User: The target is a host attachment protein from Burkholderiales, possibly a single domain of it: MKPDLILVANAANARLYAHSTRERGLLMLDTLQAPESRLHSHELDTGPIGHERSDSRPGGVMLAPRMDAQHKRQLAFARQLAQRIDTALQTHAYGDVVLFAACPFLGKVKNALGADARKALRDAVPLDLTHFDGDELWHRVNNALRPGVGSAG

The starting design is a 63-residue minibinder: SVLEQLRRAKGFIAGMDRKDGRAVFRAFIADYRRMVSRAERRRFRRPYRRFERDVERLLARLQ

Where does it sit?

Advisor: Binder helix 1 lies against target Pro3, Leu27 and the loop around Glu23. Helix 2 meets the target's Leu27 to Asp30 strand, Arg84, and the stretch from Thr91 to Tyr94. All structures and binding effects here are model predictions, so experiments might show something different.

User: Call the best design so far the parent. Binder Asp31 forms a salt bridge with target Arg84, and binder Met35 rests on target Met28, Leu29 and Asp30. What is the binding consequence of D31N/M35R?

Advisor: None, or close to it, is predicted, so the parent stays. Asn31 touches target Leu29 and Asp30, and Arg35 touches target Thr31. New hydrogen bonds from helix 1 to the target backbone may offset the lost salt bridge.

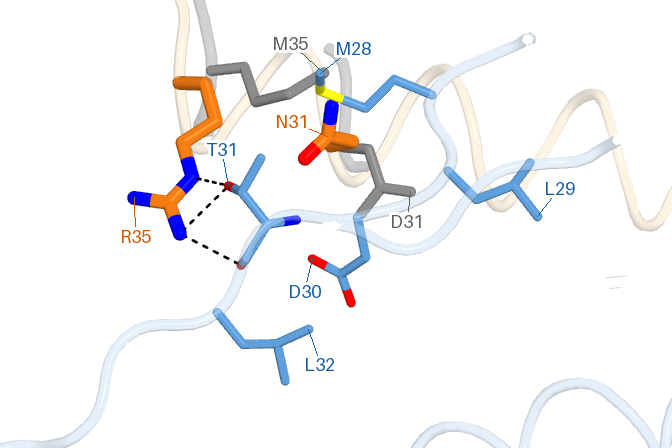
D31N/M35R, with the old binder laid onto the new pose, old side chains gray, new ones orange, and target Met28 to Leu32 blue. Here and below, any dashes link polar atoms that lie close in one sampled model; only those that persist from model to model count as bonds in the text.

User: What would you expect from M35E alone, at that same strand contact?

Advisor: Expect weaker binding, likely. The design has no reliable placement on the target. Glutamate may be repelled by target Asp30.

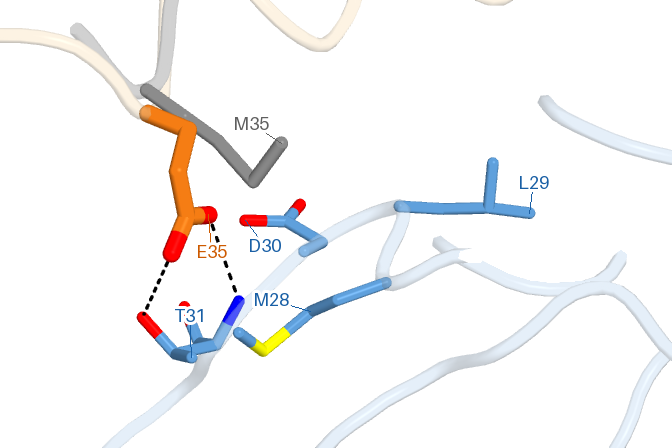
M35E beside target Met28 to Thr31.

User: Binder Arg8 touches target Gly25 and hydrogen-bonds to the Leu26 backbone. Binder Phe12 covers target Pro3, Ala18 to Ser20, Glu23 and Leu27. Does R8L/F12I improve binding?

Advisor: Yes, by a large predicted margin, and this becomes the parent. Leu8 lies against target Glu23 and Gly25 to Leu27, while Ile12 keeps target Pro3, Glu23 and Leu27. Binder Gln5 now touches target Leu27 and hydrogen-bonds to the backbone on either side. Smaller hydrophobic side chains may let helix 1 settle closer, though neither replacement can be credited alone.

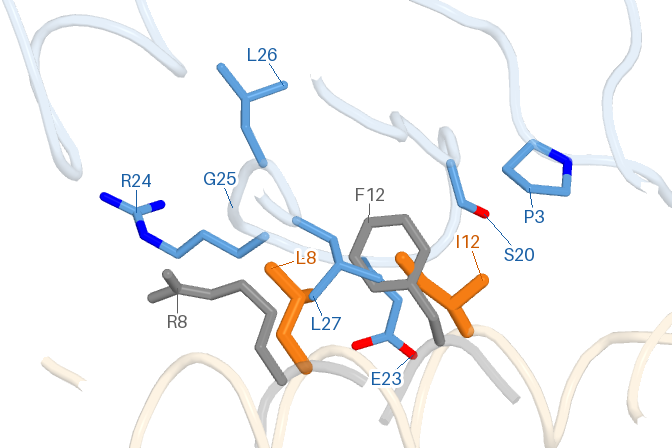
R8L/F12I with target Pro3, Ser20 and Glu23 to Leu27.

User: Binder Ala27, in helix 2, only grazes target Tyr94. Would A27V bind more weakly than the parent, or more strongly?

Advisor: Much more weakly, the prediction says. Val27 reaches target Thr91, while binder Leu8 loses target Glu23. Valine branches close to the backbone, which may suit this helical position poorly.

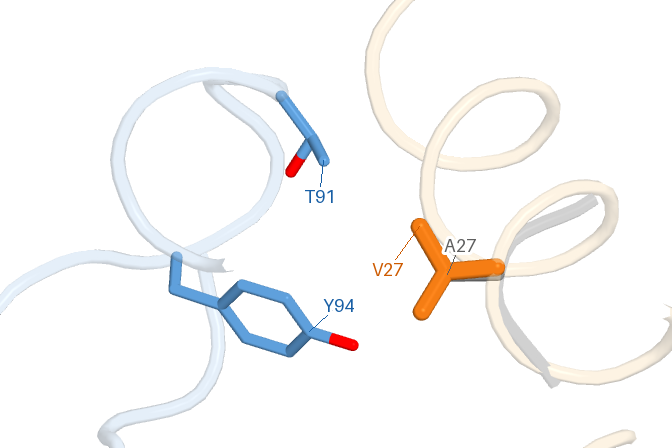
A27V near target Thr91 and Tyr94.

User: Binder Ala23 brushes target Thr91 and Ala93. Describe how the double replacement A23L/A27V binds compared with the parent.

Advisor: It is predicted to bind more weakly. Leu23 meets target His92 and Ala93, and Val27 meets target Thr91 and Tyr94, but binder Leu8 and Ile12 both lose target Glu23. Bulk added to helix 2 here may shift helix 1.

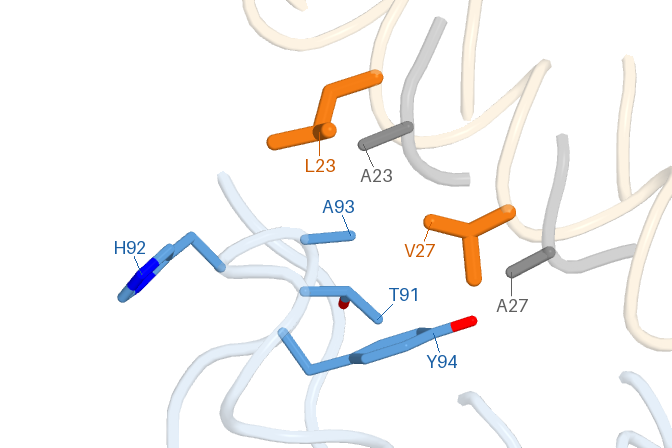
A23L/A27V beside target Thr91 to Tyr94.

User: Binder Ala9, in helix 1, sits on target Leu27. Does A9L tend to improve or spoil binding?

Advisor: It tends to spoil predicted binding, badly. Leu9 still touches target Leu27, so the contacts don't explain the drop. Perhaps only a small side chain fits.

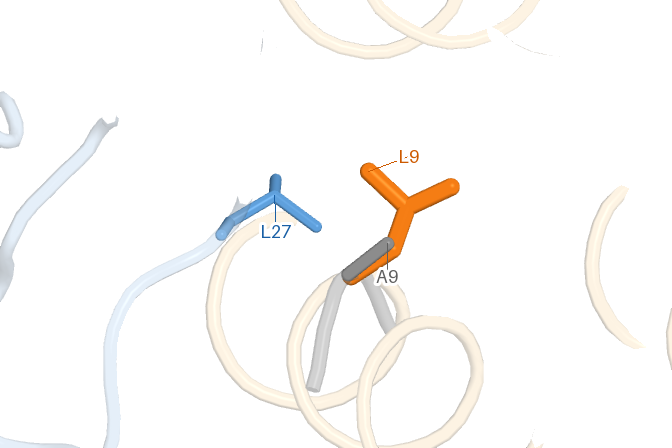
A9L against target Leu27.

User: Binder Asp31 touches target Leu29, lies near Asp30 and pairs with Arg84. Changing it along with binder Ala9 gives A9E/D31E. What is the consequence?

Advisor: Decline, predicted to be steep. No dependable binding arrangement emerges. A charge against hydrophobic target Leu27 could be costly, but the two replacements' effects can't be separated.

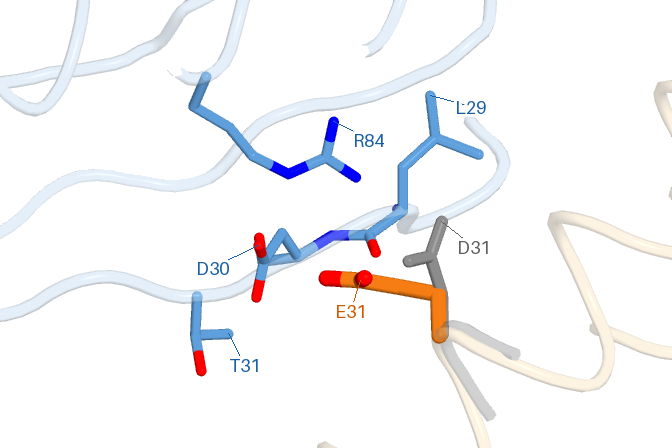
D31E, with the variant laid onto the parent's pose, near target Leu29 to Thr31 and Arg84.

User: Returning to binder Ala27 and its faint contact with target Tyr94, what would you expect from A27E?

Advisor: Expect stronger binding, probably, and this is the new parent. Glu27 forms a salt bridge with target Arg84, and both leans on and hydrogen-bonds to target Tyr94. Binder Met16 and Asp20 also pick up target Ala93. The carboxylate seems to use polar partners that alanine and valine cannot.

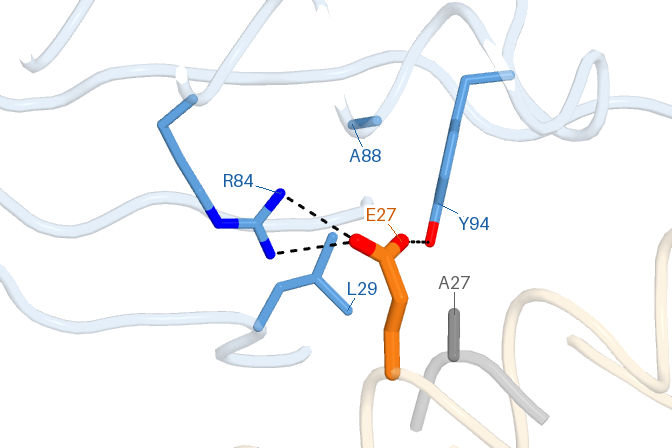
A27E among target Leu29, Arg84, Ala88 and Tyr94.

User: Binder Met35 now touches target Met28, Asp30 and Thr31. Does M35L improve binding?

Advisor: No, it is predicted to be roughly neutral, and the parent stays. Leu35 keeps target Met28 and Asp30, suggesting that the Thr31 contact matters little.

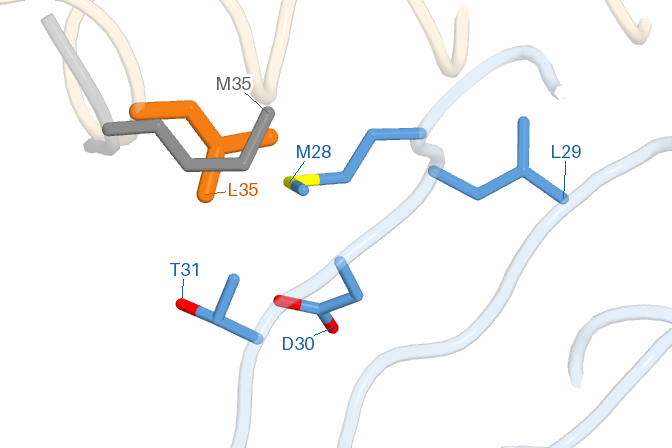
M35L beside target Met28 to Thr31.

User: Binder Lys19, in helix 2, has no lasting target contact. Would K19E bind more weakly or more strongly?

Advisor: Probably neither, as the predictions are about equal. Glu19 also makes no consistent contact, which likely explains why the charge reversal is tolerated. It isn't carried forward.

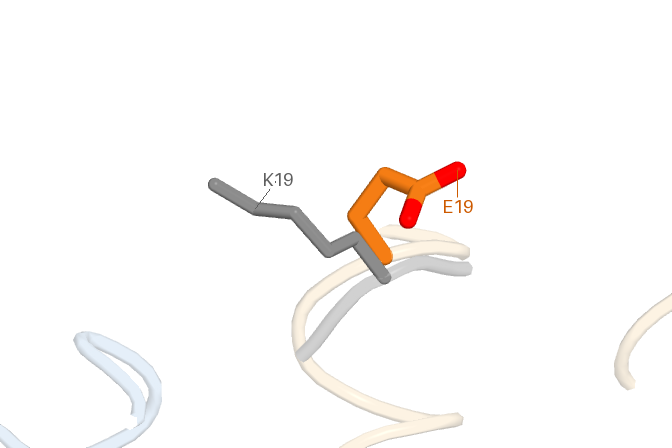
K19E, with no target residue close enough to draw.

User: How does A23L alone compare with the parent, where alanine skims target Thr91 and Ala93?

Advisor: It binds more weakly in the prediction. Leu23 only grazes target Thr91, so the extra bulk apparently finds no useful space to fill.

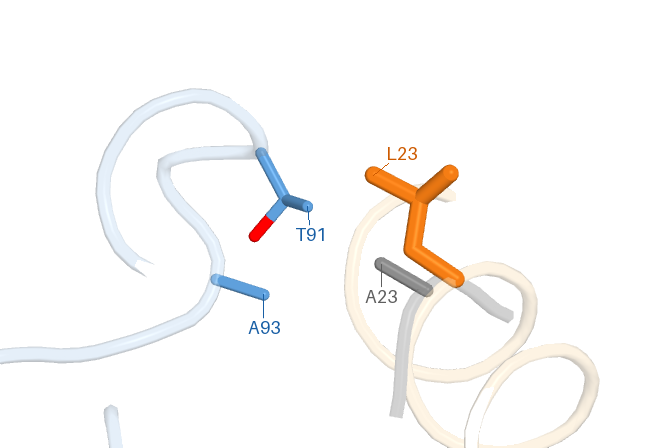
A23L near target Thr91 and Ala93.

User: Binder Ile12 contacts target Pro3, Glu23 and Leu27, while Met16, in the binder's loop, contacts target Pro3 and Ala93. Does I12V/M16R tend to help or harm binding?

Advisor: It is predicted to harm it greatly, leaving the binder's placement uncertain. Shrinking one side chain and charging the other may undo the hydrophobic cover over target Pro3, though either could dominate.

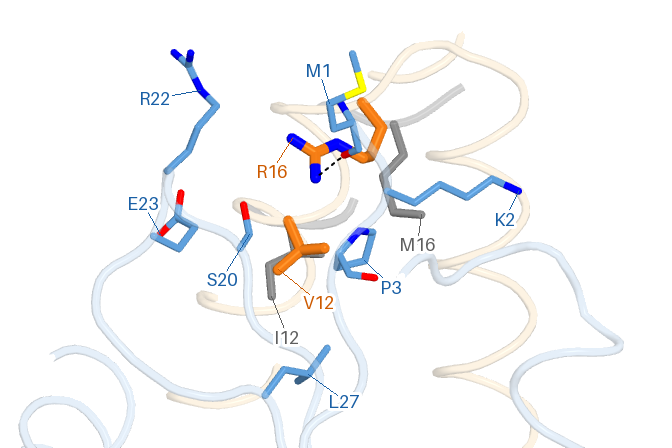
I12V/M16R with target residues including Met1, Pro3, Glu23 and Leu27.

User: Binder Asp31 still pairs with target Arg84, and touches target Leu29 and Asp30. What verdict describes the effect of D31A?

Advisor: Improvement, as predicted binding goes, and this becomes the parent. Ala31 touches only target Leu29. Relief from repulsion by target Asp30 plausibly outweighs the lost salt bridge, since binder Glu27 already engages target Arg84. D31N also removes the charge, without a gain, but that design includes M35R and lacks Glu27.

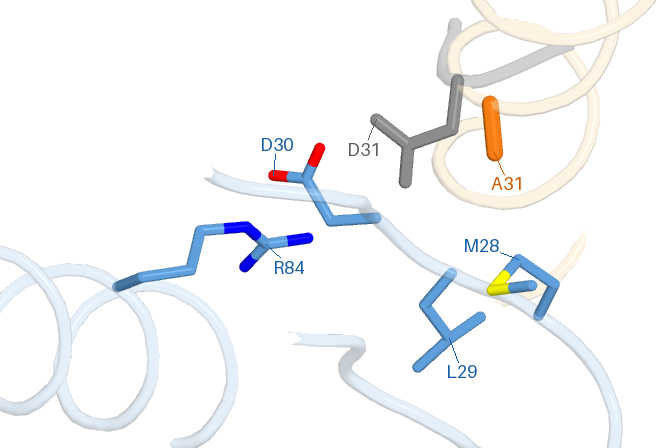
D31A near target Met28 to Asp30 and Arg84.

User: Binder Glu27 engages target Arg84 and Tyr94. What would you expect from E27D?

Advisor: Expect roughly unchanged binding, so glutamate stays. The shorter Asp27 keeps only the hydrogen bond to target Tyr94, which suggests that this bond may matter more than the salt bridge.

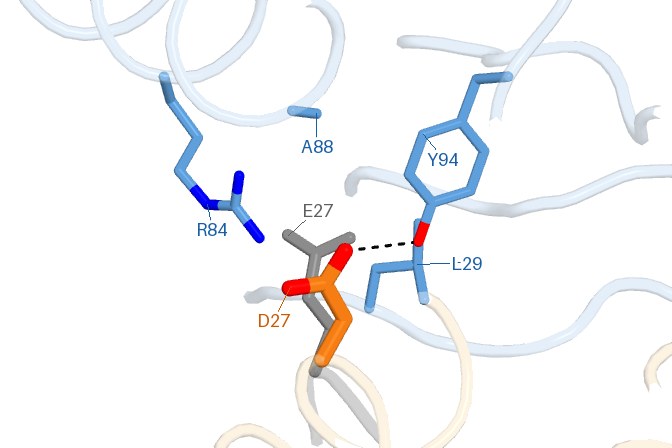
E27D among target Leu29, Arg84, Ala88 and Tyr94.

User: Binder Ile12 lies against target Pro3, Ser20, Glu23 and Leu27, and binder Phe28 shares that leucine. Does I12R/F28L improve binding?

Advisor: No, it makes predicted binding far worse, with no trustworthy bound structure. Arginine may bring charge into a hydrophobic contact, while the smaller side chain at binder position 28 may loosen it. Their separate shares are unknown.

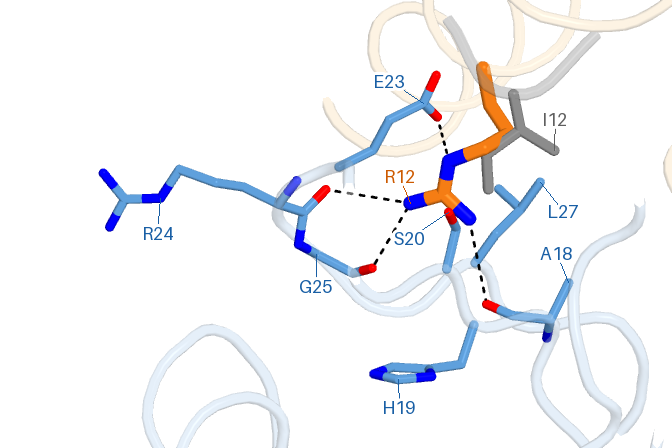
I12R with target residues including Ala18, Ser20, Glu23 and Leu27.

User: Binder Gly15 shares a backbone hydrogen bond with target Met1, and binder Met35 touches target Met28, Asp30 and Thr31. Would G15S/M35Q be weaker than the parent, or stronger?

Advisor: Probably neither. Computed binding is about equal, and the parent stays. Ser15 keeps the hydrogen bond, which needs no side chain. Gln35 touches only target Thr31, again suggesting that packing here is forgiving.

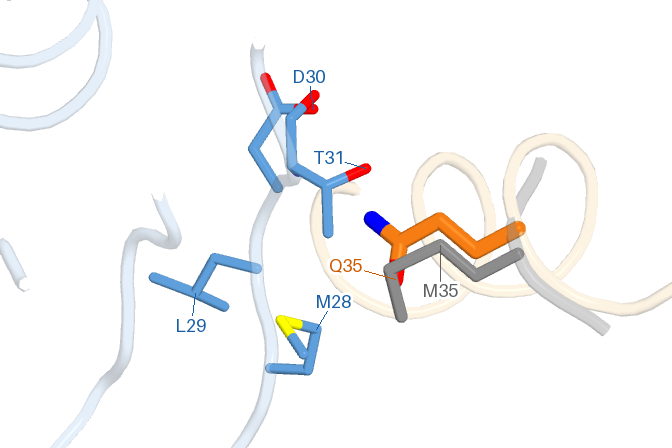
M35Q beside target Met28 to Thr31.

User: Which design is best overall?

Advisor: The one carrying R8L/F12I/A27E/D31A, predicted to bind far better than the start and with a confidently modelled interface: SVLEQLRLAKGIIAGMDRKDGRAVFREFIAAYRRMVSRAERRRFRRPYRRFERDVERLLARLQ

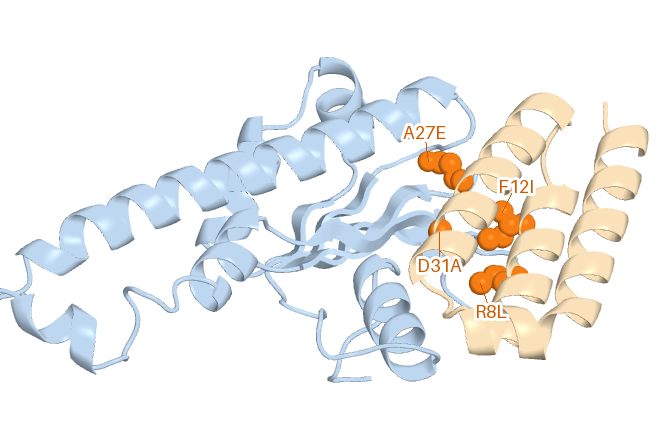
The final complex, target pale blue and binder pale orange, with the R8L/F12I/A27E/D31A side chains as orange spheres.

User: What does this target want from a binder?

Advisor: The predictions favor hydrophobic cover over target Pro3 and Leu27, supplied by binder Leu8, Ile12, Met16, Phe28 and a small Ala9. Alongside it, binder Gln5 and Gly15 hydrogen-bond to the target backbone.

On binder helix 2, they favor a small residue at 23, an acidic one at 27 that can hydrogen-bond to target Tyr94, and alanine at 31 against target Leu29. Binder Arg34 pairs with target Asp30, while binder positions 19 and 35 allow some variety.

They disfavor leucine at binder positions 9 and 23, valine at 27, and acidic residues at 31 or 35, near target Asp30. Charges at binder positions 9, 12 and 16 also look risky, though that evidence comes only from paired replacements.